The target is a plasmid stabilization system protein from Bacteroidota.

Target sequence: MDRKVKISKTAEKKVSELLDYLQENWSLKVKLDFVKKLDKSIDLIKNDPNIFPESDKKLGLYKCVISKQTTMYYRFNSKTIFIVTIFDNRQNPSKLKREV

Starting minibinder sequence: FFDEENYNPEERKVMRKIRRMLRREGIDVDKLGSRYALLILADLKRLKRKGLSAEEAKIIEKIVRAKLN

Predicted structure:
């Protein structure tokens, strides 16, 4: 069963900002490596959305560690995977609570 | 990304423009496989600063969002 993937505006903004940061401050290779990791993580969730643990932040909110610095938070139902946010671990944890 | 048979002429023109813009930066979208849609969507603001028009951006956004679904 193929679930559709919907990305929140918050998550889109976070990914866009992170990609800009990676290209400007590291390299194109680092940017593309992150895109690969994010894409692979989404594929895993589409195949089995229960594969990653439920977050302790809220019921029904799941978390997928994409890299040492970034974590994806998502919800799902039988038809859709909803990517709620991409959180940079270097940011203030109280900001995460406002995003979820 | 470059399966042009599935797109109308205006869409194909925008797709070719994006391909050229990314190749100038060292990004070969043909090597990205399925990852091109996510990259383009997340990079859209930067592409607009680099010369993608607002109308062209609407066209490619529709295409890449459909690919994510």
């Amino acid at each position: 069963m193929d679930r559709k993937v919907k990305i929140s505006k918050t998550a889109e903004k976070k990914v866009s900002e992170l990609l800009d940061y990676l290209q400007e401050n590291w390299s194109l290779k680092v940017k593309l490596d992150f895109v690969k990791k994010l894409d692979k993580s989404i594929d895993l969730i589409k195949n089995d959305p229960n594969i990653f643990p439920e977050s302790d932040k809220k019921l029904g909110l799941y978390k997928c560690v994409i890299s040492k610095q970034t974590t994806m938070y998502y919800r799902f139902n039988s038809k859709t995977i909803f990517i709620v946010t991409i959180f940079d671990n270097r940011q203030n944890p109280s900001k995460l609570k406002r995003e979820v | 990304f470059f399966d042009e048979e599935n797109y109308n002429p205006e869409e194909r023109k925008v797709m070719r423009k994006i391909r050229r813009m990314l190749r100038r930066e060292g990004i070969d979208v043909d090597k990205l496989g399925s990852r091109y849609a996510l990259l383009i969507l997340a990079d859209l603001k930067r592409l607009k600063r680099k010369g993608l028009s607002a109308e062209e951006a609407k066209i490619i956004e529709k295409i890449v969002r459909a690919k994510l679904n």

Every structure and every effect on binding described here comes from computation, not from experiment.

Is the binder's L38M variant predicted to weaken or strengthen its association with the target?

Result: It does neither. In the binder's second helix, Leu38 rests against target Leu38 and Asp39. Methionine keeps the leucine contact and trades Asp39 for target Ile7, while binder Leu41 picks up target Glu12. One flexible nonpolar side chain seems to stand in for another. The starting design remains the template, the best design so far, from which each variant is made.

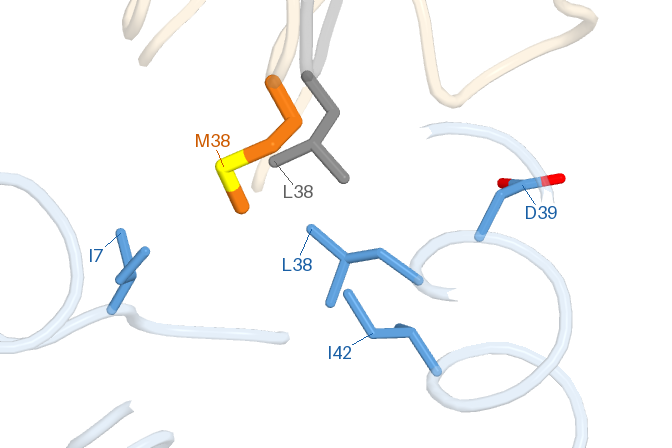
L38M beside target Ile7, Leu38, Asp39 and Ile42, with the old side chain gray, the new one orange and target residues blue. These views use one predicted model apiece and draw its polar contacts as dashes; the description keeps to bonds found in a majority of the models.

Is predicted binding enhanced by the D43Y variant?

Result: No, diminished. Binder Asp43, in the second helix, forms a salt bridge with target Lys31, although it also lies near the like charge of target Asp20. Tyrosine cannot be placed with confidence. Losing the bridge may cost more than easing the repulsion gains, and Asp43 stays.

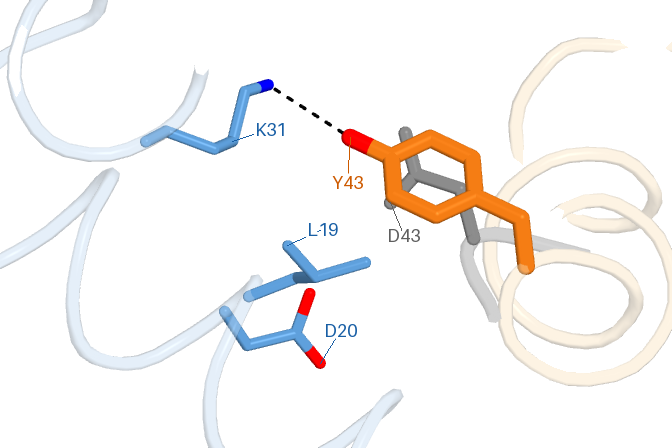
D43Y with target Leu19, Asp20 and Lys31.

Is modelled binding diminished in the R35H variant?

Result: No; it is greatly enhanced. Arg35, in the binder's second helix, lies against target Val35, Lys36 and Asp39. Histidine exchanges Val35 for target Lys40 and adds a hydrogen bond to Asp39, while binder Leu38 now reaches Val35. The compact ring probably fits this stretch of target helix better, and it avoids a full positive charge beside the lysines. This variant becomes the template.

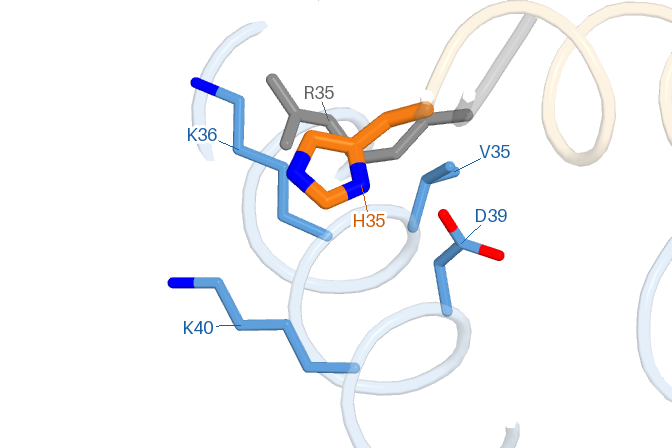
R35H with target Val35, Lys36, Asp39 and Lys40.

Is L39D expected to be harmful to binding?

Result: Yes, likely very harmful. Binder Leu39, in the second helix, covers target Leu32 and Val35, whereas aspartate has no reliable modelled position. A carboxylate on this nonpolar patch would presumably give up water without finding a partner. The template keeps leucine.

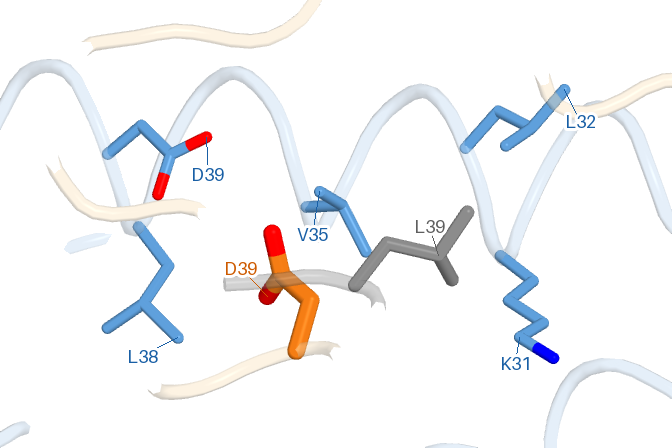
L39D with target Lys31, Leu32, Val35, Leu38 and Asp39.

Give a verdict on G26W: tighter, looser, or the same predicted binding?

Result: Much looser. Gly26, in a binder loop, only grazes target Leu28, and tryptophan does no more. Elsewhere, binder His35 and Leu38 lose contact with target Lys40 and Val35, respectively, and binder Asn69 loses a backbone hydrogen bond to target Lys46. The loop may need glycine's flexibility to seat the rest of the binder, and the replacement is dropped.

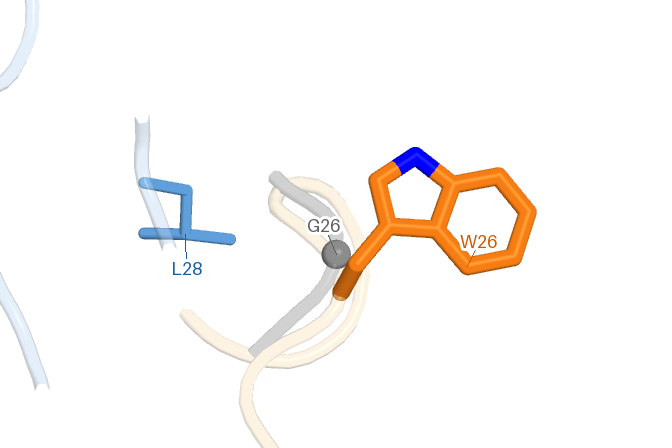
G26W with target Leu28.

Consider L38K with N69Q. Does the pair raise, lower, or preserve predicted binding?

Result: It lowers it sharply. Binder Leu38 sits against target Val35, Leu38 and Asp39. Asn69, the binder's last residue, touches target Lys4 and hydrogen-bonds to the backbone of target Val5. Neither new residue is confidently placed. A charge in the largely nonpolar site is a plausible cause, but the two effects cannot be separated. Neither replacement is kept.

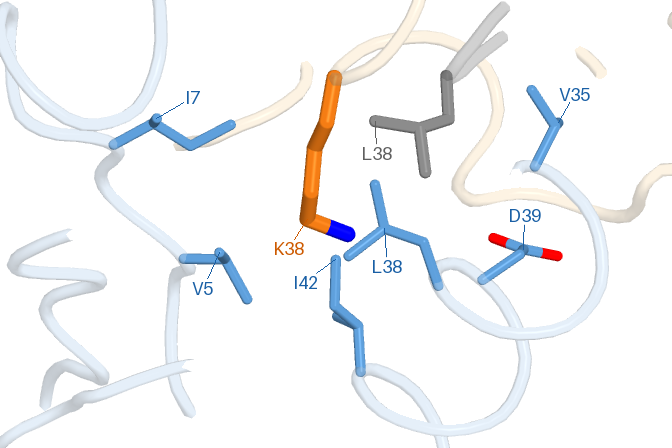
L38K with nearby target residues, including Val35, Leu38, Asp39 and Ile42.

Does the variant combining R46D and R65A weaken or strengthen the computed association?

Result: It weakens it greatly. Binder Arg46, in the second helix, lies near the like charge of target Lys31, and binder Arg65, in the third, forms a salt bridge with target Glu12. The variant's arrangement is uncertain. Alanine cannot keep that bridge, and aspartate might be repelled by target Asp20, so either could be responsible. The template is unchanged.

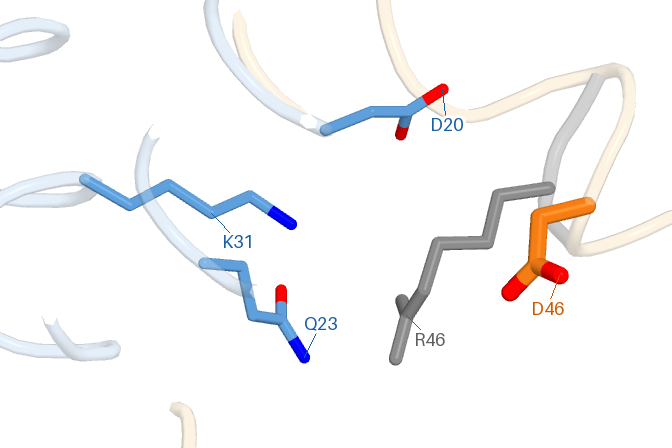
R46D with target Asp20, Gln23 and Lys31.

Is H35L together with R46E predicted to harm binding?

Result: Yes, severely. Binder His35 contacts target Lys36, Asp39 and Lys40, and leucine cannot reproduce its hydrogen bond. Glutamate at binder position 46 could in principle attract target Lys31, but neither new side chain has a dependable placement. The loss cannot be assigned to one replacement, and both are discarded.

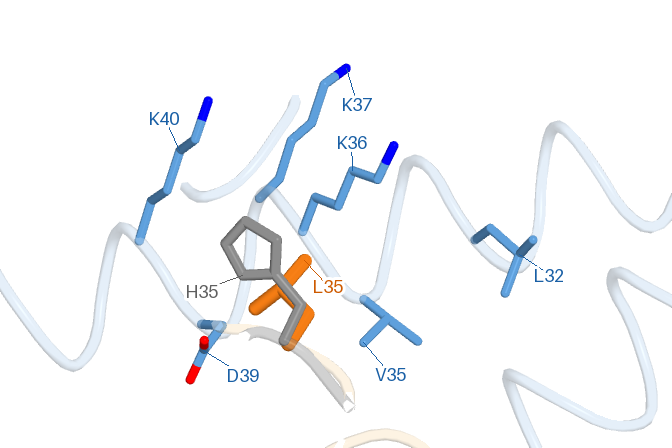
H35L laid onto the template's pose, with target residues including Val35, Lys36, Asp39 and Lys40.

Is predicted binding diminished in the D43N variant?

Result: Yes, greatly diminished. Asparagine is close in size to binder Asp43 but lacks the charge for a salt bridge with target Lys31, and its position is unresolved. Taken with the tyrosine variant, this suggests that the negative charge itself matters. The template retains Asp43.

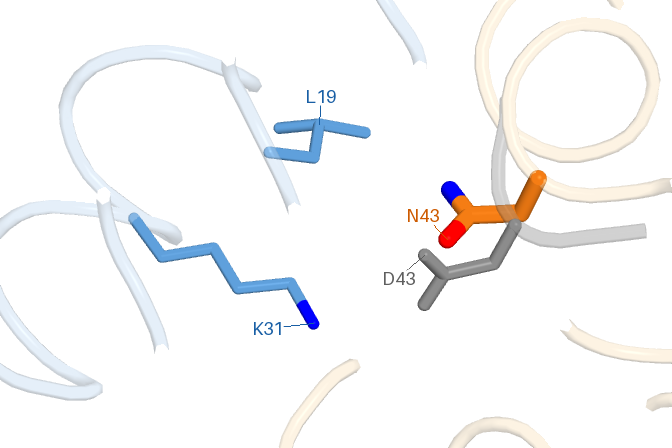
D43N with target Leu19 and Lys31.

Is L38Y likely to be harmful to modelled binding?

Result: Yes, very harmful. Binder Leu38 fits against target Val35, Leu38 and Asp39, but no trustworthy fit emerges for tyrosine. Since methionine is tolerated, the rigid ring and its hydroxyl may be too bulky or too polar for the site. Tyrosine is not carried forward.

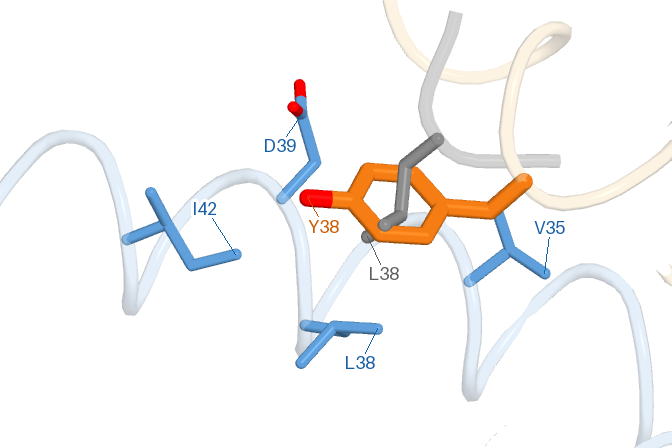
L38Y with target Val35, Leu38, Asp39 and Ile42.

Give a verdict on H35R with D43L: is binding predicted to be tighter, looser, or the same?

Result: Far looser. The variant gives up both the histidine that hydrogen-bonds to target Asp39 and the aspartate that pairs with target Lys31, and its own contacts are uncertain. Earlier single replacements favor histidine over arginine at binder position 35 and a negative charge at 43, so both changes probably contribute. The template stands.

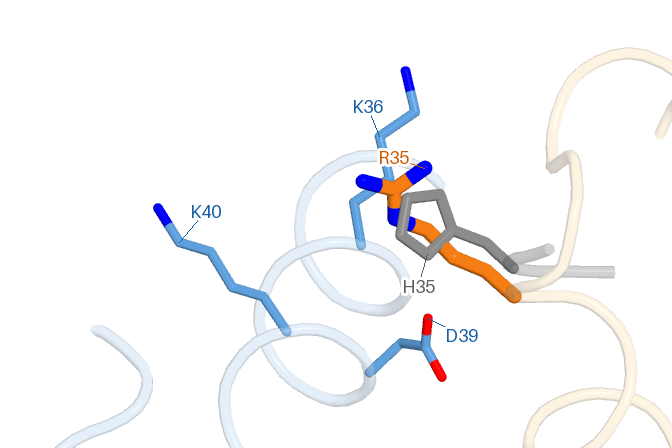
H35R with target Lys36, Asp39 and Lys40.

Consider D43V with R46E. Does the pair raise, lower, or preserve computed binding?

Result: It lowers it substantially. Binder Asp43 and Arg46 both lie near target Lys31, so this variant in effect moves the negative charge one helical turn along. Neither new residue can be located reliably. Glutamate apparently cannot substitute for the original salt bridge, though each replacement's share of the loss is unknown. Neither is adopted.

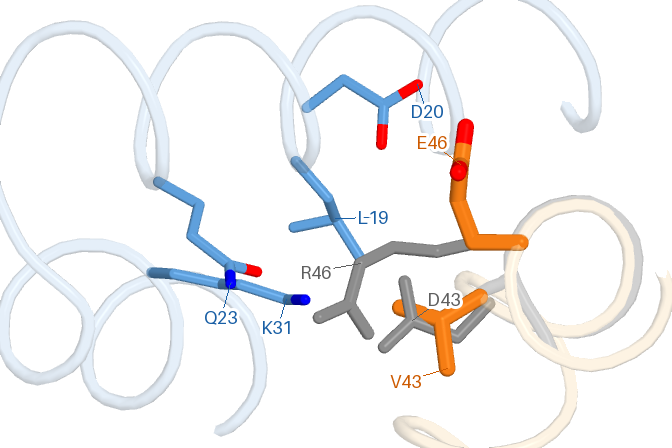
D43V and R46E laid onto the template's pose, with target Leu19, Asp20, Gln23 and Lys31.

Does the variant combining L38M and E61K weaken or strengthen the predicted association?

Result: It strengthens it. Binder Met38 touches target Val35, Leu38 and Asp39, just as leucine does. In the binder's third helix, Glu61 has no steady target contact, and Lys61 only brushes target Glu12. Binder Ala42 loses its contacts with target Ser16 and Leu19, and binder Asn69 its backbone hydrogen bond to target Lys46, so the contacts do not explain the gain. A better charge match with Glu12 is possible, but neither replacement is tested alone on this template. Both enter the new template.

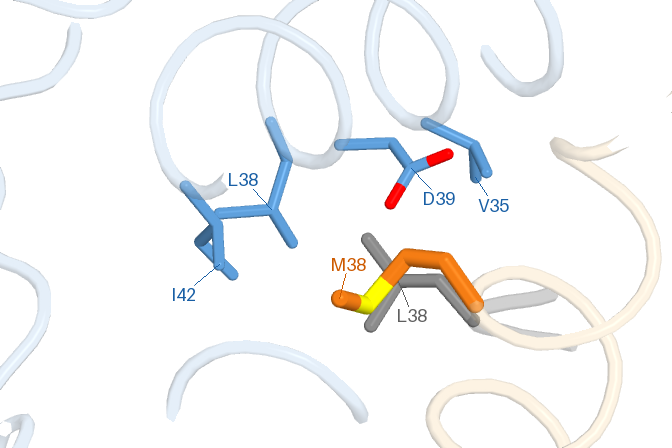
L38M with target Val35, Leu38, Asp39 and Ile42.

Is modelled binding enhanced by the variant carrying M38E and R46E?

Result: No, greatly diminished. Binder Met38 occupies the site around target Val35 and Leu38, and in this template binder Arg46 forms a salt bridge with target Asp20. Neither glutamate is placed with any certainty. The first would put a charge on nonpolar surface beside target Asp39, and the second would face Asp20, so either may do harm. Both are set aside.

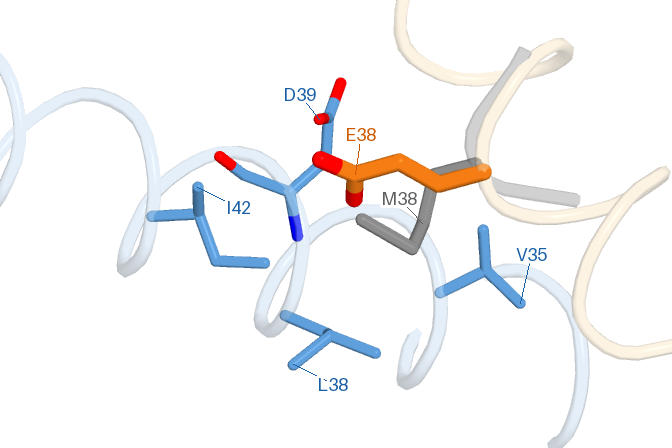
M38E laid onto the template's pose, with target Val35, Leu38, Asp39 and Ile42.

Is computed binding diminished in the H35L variant?

Result: Yes, greatly diminished. Binder His35 lies among target Lys36, Asp39 and Lys40 and hydrogen-bonds to the aspartate. Leucine, whose placement is unclear, offers these charged residues nothing polar. As arginine also fares much worse here, the site seems to favor compact shape and hydrogen bonding together. His35 stays.

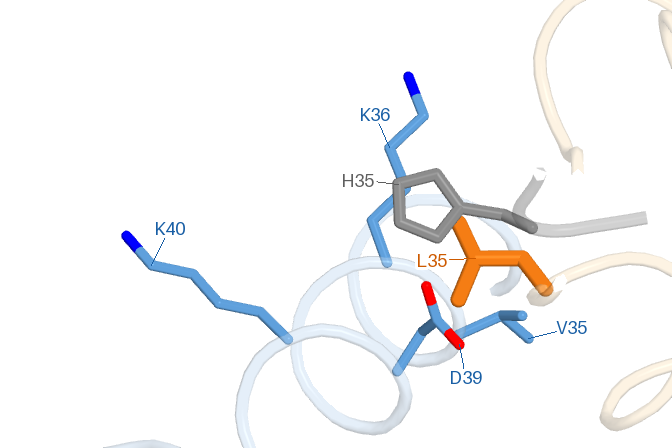
H35L with target Val35, Lys36, Asp39 and Lys40.

Is R46E on its own expected to be harmful to binding?

Result: Yes, likely harmful. Binder Arg46 pairs with target Asp20 despite the nearby target Lys31. Glutamate turns that pairing into a meeting of like charges, and binder Arg49 also loses its salt bridge to Asp20. Binder Ala42 gains contacts with target Val15 and Leu19, apparently too little to compensate. The template keeps arginine.

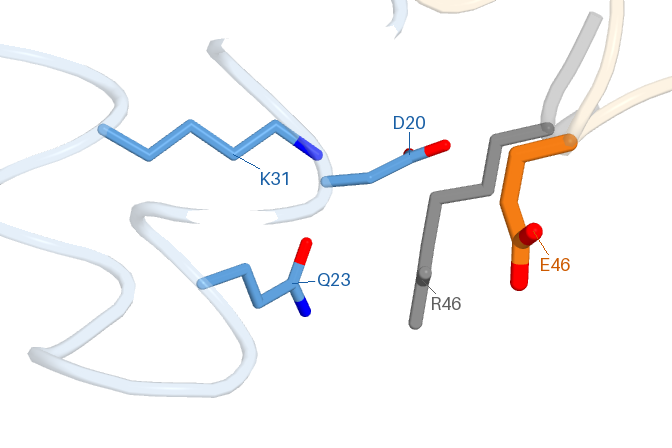
R46E with target Asp20, Gln23 and Lys31.

Give a verdict on Y36V: tighter, looser, or the same predicted binding?

Result: Tighter. Neither tyrosine nor valine at this position in the binder's second helix touches the target consistently. Elsewhere, binder Leu32 gains contact with target Lys36 and binder Leu68 with target Val5, while binder Arg46 loses its bridge to target Asp20. The benefit appears indirect, perhaps because the smaller side chain lets the binder settle differently. This variant becomes the template.

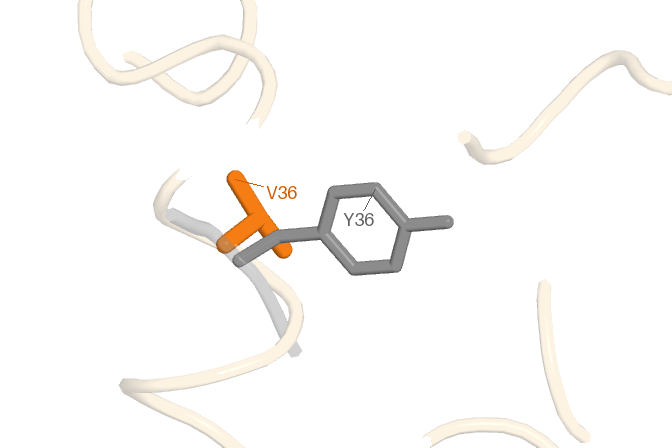
Y36V, with no target residue close enough to be drawn.

Consider R46E on this template. Does it raise, lower, or preserve predicted binding?

Result: It lowers it sharply. Here binder Arg46 lies near target Lys31 with no salt bridge of its own, yet with glutamate the model finds no convincing arrangement. A lost Arg46 bridge therefore cannot be the whole explanation. Repulsion from target Asp20 would fit every acidic replacement tried at this position. Arg46 is retained.

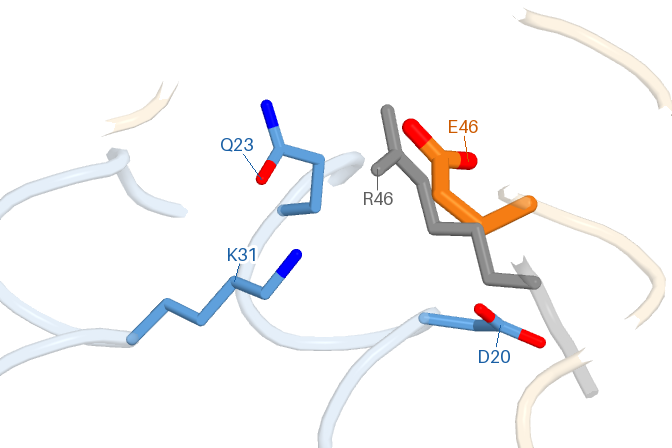
R46E with target Asp20, Gln23 and Lys31.

The best design overall carries R35H, Y36V, L38M and E61K. Its interface is modelled with confidence, and its predicted binding is far better than that of the starting design.

Final sequence: FFDEENYNPEERKVMRKIRRMLRREGIDVDKLGSHVAMLILADLKRLKRKGLSAEEAKIIKKIVRAKLN

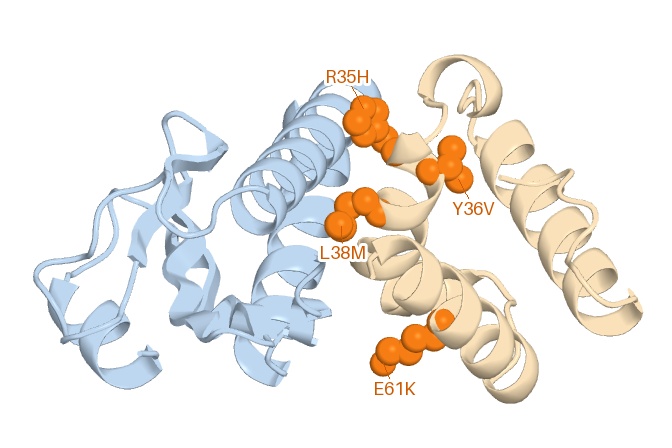
The whole final complex, with the target pale blue, the binder pale orange and the side chains that differ from the start as orange spheres.

For this target, the predictions favor a binder whose second helix presents a nonpolar center with polar residues on either side. Binder position 35 does best with histidine, which hydrogen-bonds to target Asp39. Position 38 suits leucine or methionine, and position 39 leucine, together covering target Leu32, Val35 and Leu38. Binder position 43 favors aspartate, paired with target Lys31, while binder Arg46 and Arg49 keep positive charge near target Asp20.

Around this center, binder Ile27 meets target Leu28 and Leu32, binder Arg65 pairs with target Glu12, and binder Leu68 and Asn69 lie along the target strand at Lys4 and Val5, although no variant isolates their contributions. The predictions also favor valine over tyrosine at binder position 36, and Lys61 in combination with Met38.

They disfavor charged or bulky aromatic side chains in the nonpolar center, arginine or leucine at binder position 35, neutral residues at 43 and tryptophan in place of Gly26. They also argue against an acid at binder position 46, however inviting target Lys31 looks, probably because target Asp20 lies close by as well.